# Substitutions in a minibinder against a Marinicella polysaccharide deacetylase

The starting design is a helical minibinder of 83 residues that rests its fourth helix, and the beginning of its third, against a polysaccharide deacetylase from Marinicella. Every structure and outcome here reflects a computational prediction of the interface, not an experiment.

Target sequence: MTQVPILTYHANNINGMAYQNNDHVALQEDLQLIHDLGFRIISLDELMQWKAGNMSDSEFEKTVVLTCDDGTWFDYHDVDHPTYGKQISFFNILKNHQQQTHTPVHMSNFVIVSPAARVILDEKCLVGRGWWTDDWWLAAQKSGLMAIENHSWDHNHGVLDNKNADDDSFKAIDNQADCDRQLKQSQEFLSRFFAGQHPVKYFAYPYGNFSDFLRYEYLPTQGTQLGLVAAFTTEPKHVTSKSHLWAMPRYVCNNDWNNTEQLKNLLLA

Starting binder: ESPELQLFRQMLRDALGDLMSEEMIDQIVEAYREFLERYPDASSARTYDFLMYAISRIRAMGVPLNEDHLLTIRMFFMRNMFQ

Folding the sequences together gives this model.
């Protein structure tokens, strides 16, 4: 059975300069491994064509999808990190890889959408220098290397003063009003932001989890009306033809693999 | 001592070793051990509250914390809050 792994990275994971504590280091090494193994990097749009039965299984024999979550400056802008020095952005890592190998490269970037939430999250949880703006979303999308997708309005993050944010979980988003705030509001913002030039079709669950209401009731009906076609978890397994559109699995870097040898084993499984 | 407490102790030594004695560091590490024992699955909200408490405790010991110190401490506690 043809299987496709989806890999997840976090550009805000900068806690050193080694593979295990810096996803920028990990992504660079993983891209080289993917290339050396002869895997083709495909987009989520291509994956969905295969899953819909519009492409043969043989065309996807050695394929991988790249994704990242949260959408900070580290995703697009090279920065001088106050503790760890120069950090090459995910975007420039992808661009350099494409230029060096002459192969297609693509990454889907699930962004936290609320501007106000991103300010608070930067100040309480990140560098606190305003490195979580959306000034780069249009350029990234237009490049063809990185697609901007939906990671909810505010991640329901515990440091935000939301009524149900205390447990760092998206399972609390279990009713119409909370789903509208997290999914409808974010989709409407993104629709206005891109002015119809980029339909946002993919959603990644904050924390990789969901309520029954969100997954089984809201997304299949109202999510579709909002333009969403699939939602992604962090269940660590390959996508198959049997994978559910509203619970597409993803492996997480430095959680489900911790070095290139482990990634090789994962890819060749 | 758990791997998390070992990491925290090492961070304090690396960032604040010129300003904190080993006895001072031991006191802050013990406070973190008690926090982790009380809240083994601490949320981001509880972890942020402990961060602010730890900063207050270090200042109360007479340690002058600059912006780089505060950033280093914040990044330690909040490094996993999006994973």
């Amino acid at each position: 059975m043809t299987q496709v792994p989806i890999l997840t990275y976090h550009a805000n994971n900068i806690n050193g300069m080694a593979y295990q504590n810096n996803d920028h280091v990990a992504l660079q090494e993983d891209l080289q491994l993917i290339h050396d193994l002869g895997f083709r990097i495909i987009s989520l749009d291509e994956l969905m064509q295969w899953k819909a039965g519009n492409m043969s299984d043989s065309e996807f024999e050695k394929t991988v999808v790249l994704t990242c979550d949260d959408g900070t400056w580290f995703d697009y802008h090279d920065v001088d990190h106050p503790t760890y020095g120069k950090q090459i952005s995910f975007f420039n890592i992808l661009k350099n890889h494409q230029q060096q190998t002459h192969t297609p490269v693509h990454m889907s970037n699930f962004v936290i959408v609320s501007p106000a939430a991103r300010v608070i999250l930067d100040e309480k949880c990140l560098v606190g220098r305003g490195w979580w703006t959306d000034d780069w979303w249009l350029a990234a999308q237009k490049s063809g290397l990185m697609a901007i997708e939906n990671h909810s309005w505010d991640h329901n993050h515990g440091v935000l003063d939301n009524k149900n944010a205390d447990d760092d979980s998206f399972k609390a988003i279990d009713n119409q009003a909370d789903c509208d705030r997290q999914l409808k509001q974010s989709q409407e913002f993104l629709s206005r932001f891109f002015a119809g030039q980029h339909p946002v079709k993919y959603f990644a669950y904050p924390y990789g989890n969901f309520s029954d209401f969100l997954r089984y009731e809201y997304l299949p009906t109202q999510g579709t009306q909002l333009g969403l076609v699939a939602a992604f978890t962090t269940e660590p397994k390959h996508v198959t033809s049997k994978s559910h559109l509203w619970a597409m699995p993803r492996y997480v870097c430095n959680n489900d693999w911790n070095n290139t040898e482990q990634l090789k084993n994962l890819l060749l499984a | 001592e758990s791997p998390e407490l070992q990491l925290f102790r090492q961070m304090l030594r690396d960032a604040l070793g010129d300003l904190m004695s080993e006895e001072m560091i031991d006191q802050i590490v013990e406070a973190y051990r008690e926090f982790l024992e009380r809240y083994p699955d601490a949320s981001s909200a509880r972890t942020y509250d402990f961060l602010m408490y730890a900063i207050s405790r270090i200042r109360a010991m007479g340690v002058p914390l600059n912006e780089d110190h505060l950033l280093t401490i914040r990044m330690f506690f909040m490094r996993n809050m999006f994973q």

Helix 4 runs along target residues Lys124 to Val127 and sets the binder's Phe82 in a largely hydrophobic pocket. Helix 3 meets the target's loops around Val159 and Asp168.

## Thr44 and His74

The first mutant has threonine in place of Ser44, which hydrogen-bonds to target Asp168, and histidine in place of Arg74, which bonds to the backbone of target Leu126 and Val127. Predicted binding is much weaker. No reliable pose emerges, so the cause stays open.

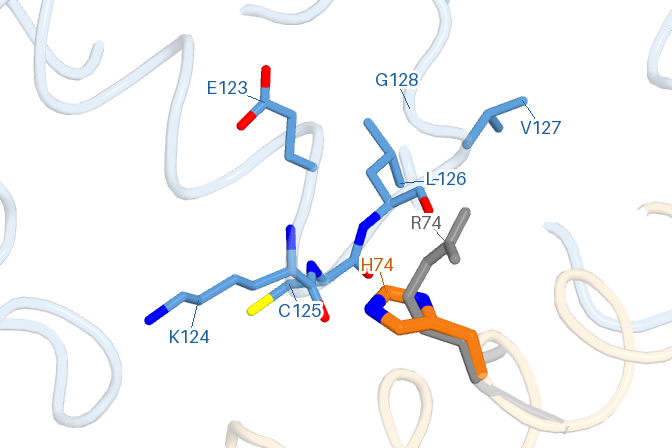
Histidine (orange) in place of Arg74 (gray), overlaid on the earlier pose beside target Glu123 to Gly128 (blue). Dashes in these pictures mark polar contacts in a single prediction; the text follows the consensus of the predictions, so the two can differ.

## Ser72 and His82

Serine goes in place of Thr72, which has no steady contact, and histidine in place of Phe82, which nestles among target Ile112, Leu121, Cys125 and Trp132. The calculation strongly disfavors the pair. The binder shifts, with Ser72 hydrogen-bonding to target Thr83 and His82 to target Asn12 and His157. His82 no longer reaches target Ile112, Leu121 or Cys125, and the new bonds probably cannot repay that lost burial.

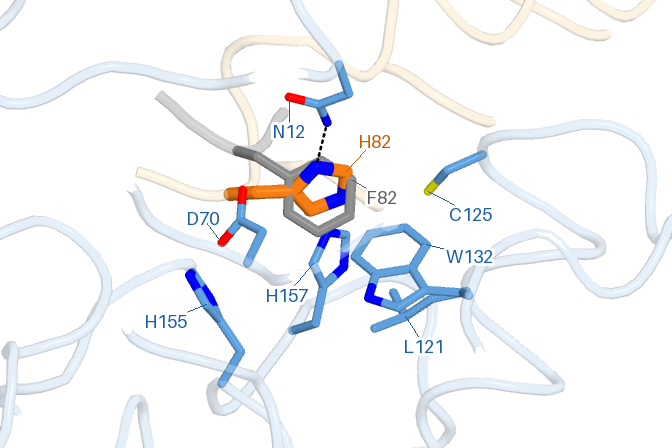
Histidine in place of Phe82, with target Asn12, Leu121, Trp132 and His157.

## Lys43 and Asp48

Next comes lysine in place of Ser43, which bonds to the backbone of target Asp166, with aspartate in place of Tyr48, which lies against target Lys124 and Val159. This mutant scores far below the start, and its placement is too uncertain to interpret.

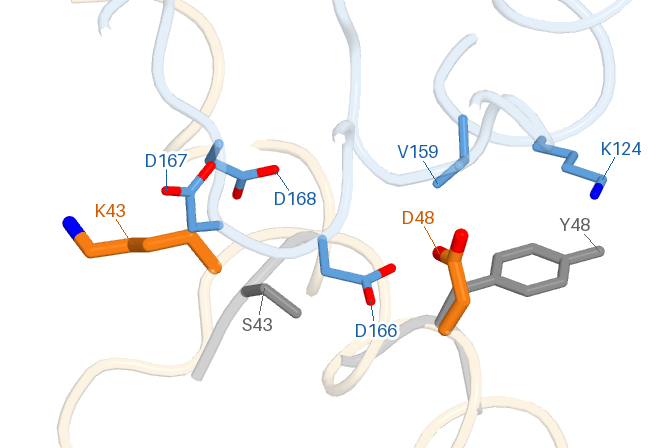
Lysine in place of Ser43 and aspartate in place of Tyr48, overlaid on the earlier pose near target Lys124 and Asp166.

## Arg43 and Asp48

The same contacts are at stake with arginine in place of Ser43 and aspartate in place of Tyr48. Predicted binding is much stronger, and this becomes the current lead. In a shifted pose, Arg43 rests against target Asp168 and Asp48 forms a salt bridge with target Lys124. The binder's Asp14 gains target Tyr84, while its Arg74 loses its original backbone bonds. Only position 43 differs from the previous mutant, so arginine outdoes lysine here, perhaps because its broad guanidinium group fits the acidic loop better.

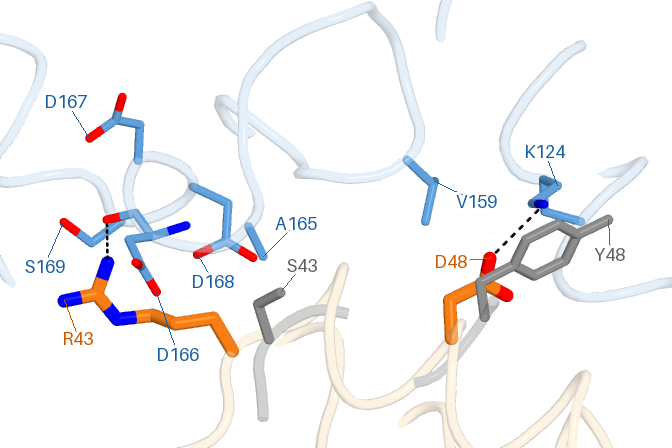
Arginine in place of Ser43 and aspartate in place of Tyr48, with target Lys124, Val159 and Asp168.

## Gly45 and Tyr48

This mutant puts glycine in place of Ala45, which touches target Gly158 and Ala165, and tyrosine in place of Asp48, the partner of target Lys124. It scores above the current lead and succeeds it. The Gly45 backbone bonds to target Asp168, Tyr48 again covers target Lys124 and Val159, and the binder's Glu67 gains a salt bridge to target Arg129. Losing a methyl group may let helix 3 settle closer, though neither substitution can be credited alone.

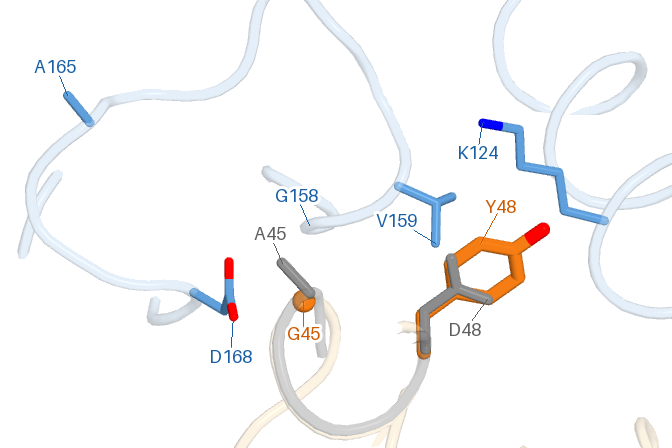
Glycine in place of Ala45 and tyrosine in place of Asp48, with target Lys124, Val159 and Asp168.

## Tyr11 and Glu48

Tyrosine in place of Met11, which grazes target Tyr84, accompanies glutamate in place of Tyr48, the ring against target Lys124 and Val159. The result is computed to be highly unfavorable, with no dependable pose. Aspartate was accepted at 48 in an earlier lead, so negative charge alone is a doubtful explanation.

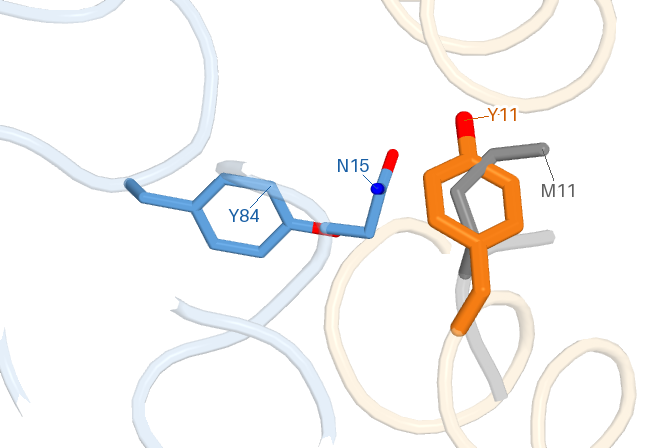
Tyrosine in place of Met11, near target Asn15 and Tyr84.

## His45 and Asn75

Here histidine stands in place of Gly45, whose backbone bonds to target Asp168, and asparagine in place of Met75, which lies among target Ile14, Phe74, His81 and Leu126. Predicted binding is far weaker, and no clear pose forms. Crowding at 45 and lost hydrophobic contact at 75 are both plausible.

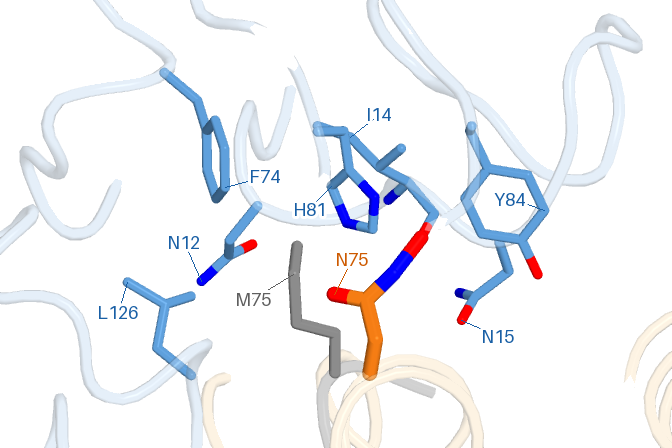
Asparagine in place of Met75, with target Ile14, Phe74, His81 and Leu126.

## Leu72 and Asp78

Leucine goes in place of Thr72, now hydrogen-bonded to target Thr83, and aspartate in place of Met78, which contacts target Cys125, Leu126 and Trp132. The pair scores far below the current lead and cannot be placed reliably. Burying a carboxylate at 78 would likely be costly, and leucine lacks threonine's hydroxyl.

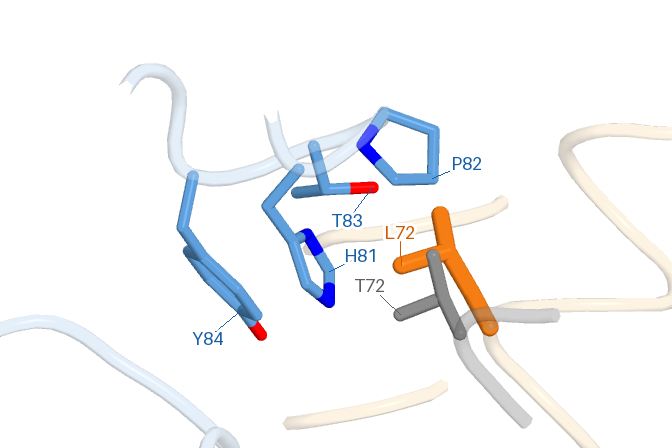
Leucine in place of Thr72, beside target His81 to Tyr84.

## Pro44 and Gly72

This mutant has proline in place of Ser44, which bonds to target Gly158 and Tyr207, and glycine in place of Thr72, which meets target His81 and Thr83. It is heavily disfavored by the calculation, leaving the pose uncertain. Both hydroxyls disappear, and either substitution could disturb its helix.

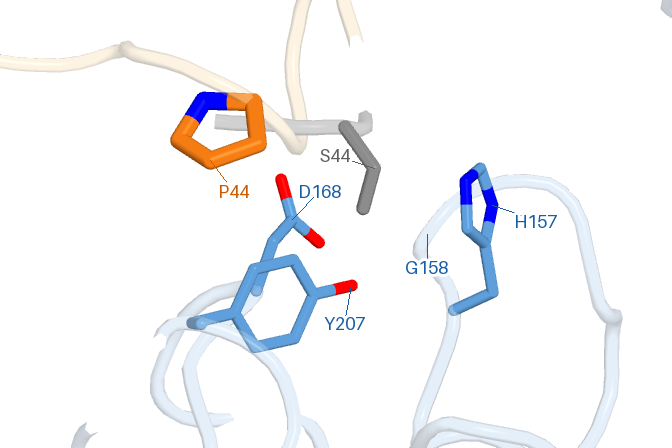
Proline in place of Ser44, overlaid on the earlier pose near target Gly158 and Tyr207.

## Gln75 and Tyr76

Glutamine in place of Met75, from the hydrophobic patch around target Phe74, comes with tyrosine in place of Phe76, a neighbor of target Asn15. Predicted binding is much weaker. Tyr76 keeps the backbone bond to that asparagine, but Gln75 only brushes the surface, and the binder's Asp14 loses target Tyr84. A polar amide probably suits the patch poorly.

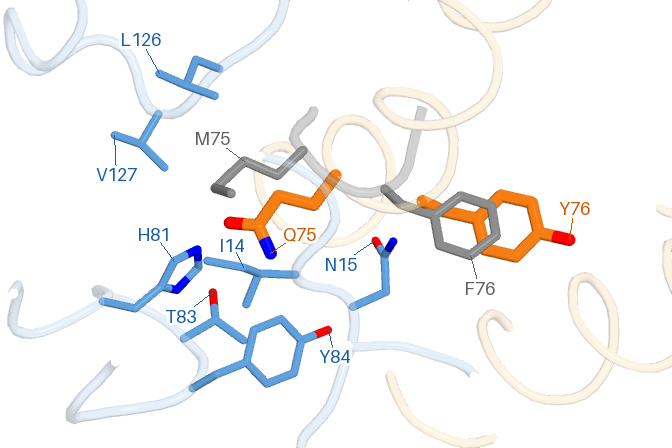
Glutamine in place of Met75 and tyrosine in place of Phe76, with target Ile14, Asn15 and His81.

## His44 and Lys82

Now histidine appears in place of Ser44, the partner of target Gly158 and Tyr207, and lysine in place of the pocket-filling Phe82. The mutant scores far below the current lead. In a shifted pose, His44 bonds to target His157 and Tyr207, while Lys82 finds no lasting contact. The vacated pocket seems the likelier cause.

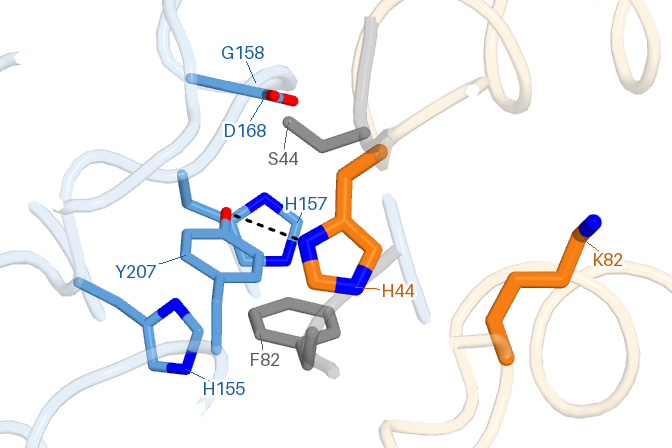
Lysine in place of Phe82 and histidine in place of Ser44, with the old binder overlaid on the new pose near target His155, His157 and Tyr207.

## Phe48 and Ser74

Phenylalanine goes in place of Tyr48 and serine in place of Arg74; both old residues touch target Lys124. Predicted binding is essentially unchanged, and the current lead stays. Phe48 keeps the ring's contacts, and Ser74 bonds to the backbone of target Cys125. The binder loses Glu67's salt bridge but gains one from Arg46 to target Asp166. Neither the tyrosine hydroxyl nor arginine at 74 appears essential.

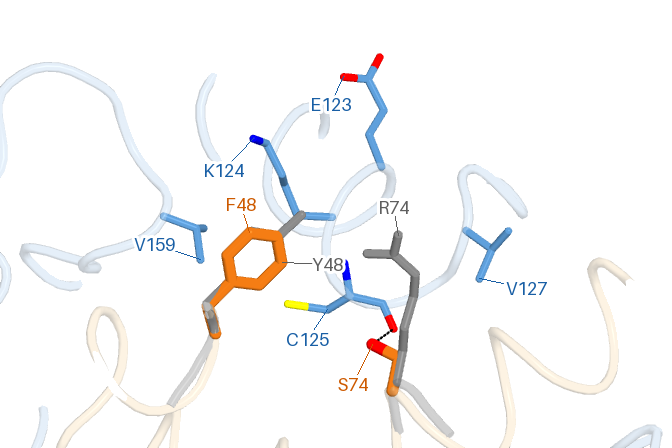
Serine in place of Arg74 and phenylalanine in place of Tyr48, with target Lys124, Cys125 and Val159.

## His43 and His79

Histidine stands in place of both Arg43, which lies against target Asp168 and Tyr207, and Arg79, which bonds to the backbone of target Asn254. The mutant scores about level with the current lead and is not carried forward. His43 meets target Ser169 and Tyr207, while His79 skims target Asn15. Another flat side chain can apparently serve at 43.

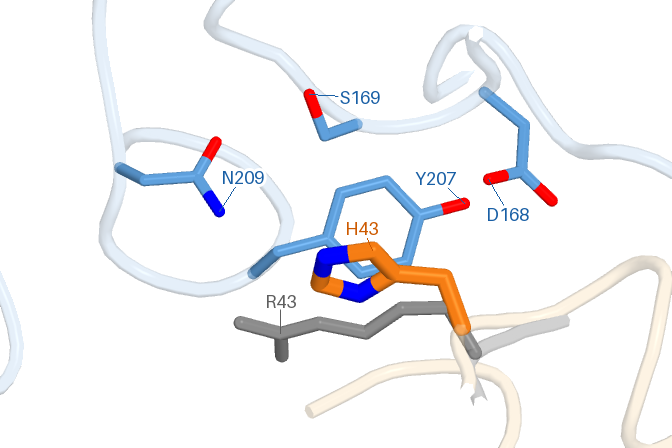
Histidine in place of Arg43, with target Asp168, Ser169 and Tyr207.

## Trp74 and Asn75

Tryptophan in place of Arg74, which contacts target Lys124 and Cys125, joins asparagine in place of Met75, which touches target Ile14 and Leu126. The combination is computed to be very unfavorable, and no convincing pose results. The indole may be too bulky, although every mutant with a polar residue at 75 fares badly.

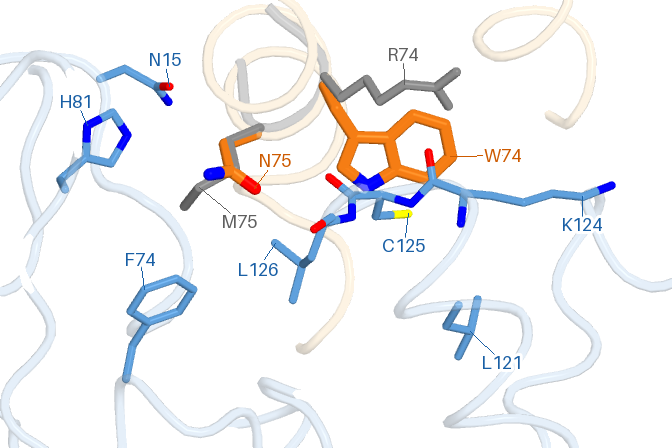
Asparagine in place of Met75 and tryptophan in place of Arg74, overlaid on the earlier pose near target Phe74, Lys124 and Leu126.

## The resulting design and what the target favors

The best design carries arginine in place of Ser43 and glycine in place of Ala45, with Tyr48 restored. It scores far above the start, with a confidently predicted interface.

Final binder: ESPELQLFRQMLRDALGDLMSEEMIDQIVEAYREFLERYPDARSGRTYDFLMYAISRIRAMGVPLNEDHLLTIRMFFMRNMFQ

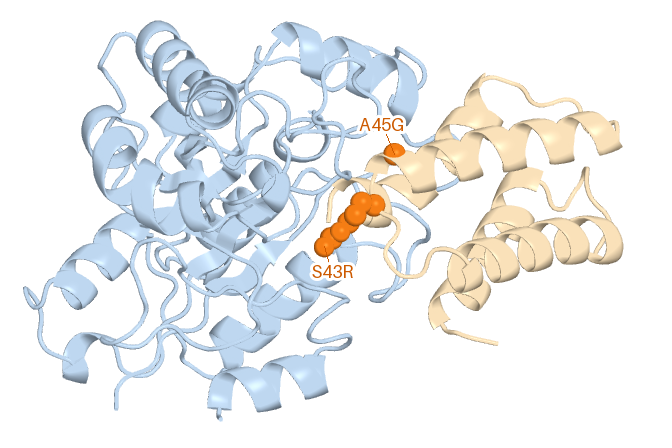
The final complex, with the target pale blue, the binder pale orange and the changed side chains as orange spheres.

The predictions favor a hydrophobic face on binder helix 4, with Phe82 in the pocket and Leu71, Met75 and Met78 around target Leu126. Near the start of helix 3, they favor arginine or histidine at 43, a hydrogen-bonding serine at 44, glycine at 45 and an aromatic ring at 48. Binder Thr72 and Asp14 add hydrogen bonds to target Thr83 and Tyr84, while binder positions 74 and 79 allow some variation.

The calculation chiefly disfavors mutants with polar or charged residues at 75, 78 or 82. Lysine at 43, proline at 44 and bulky rings at 45 or 74 also look best avoided. Because the substitutions come in pairs, most of these single-position preferences remain inferences.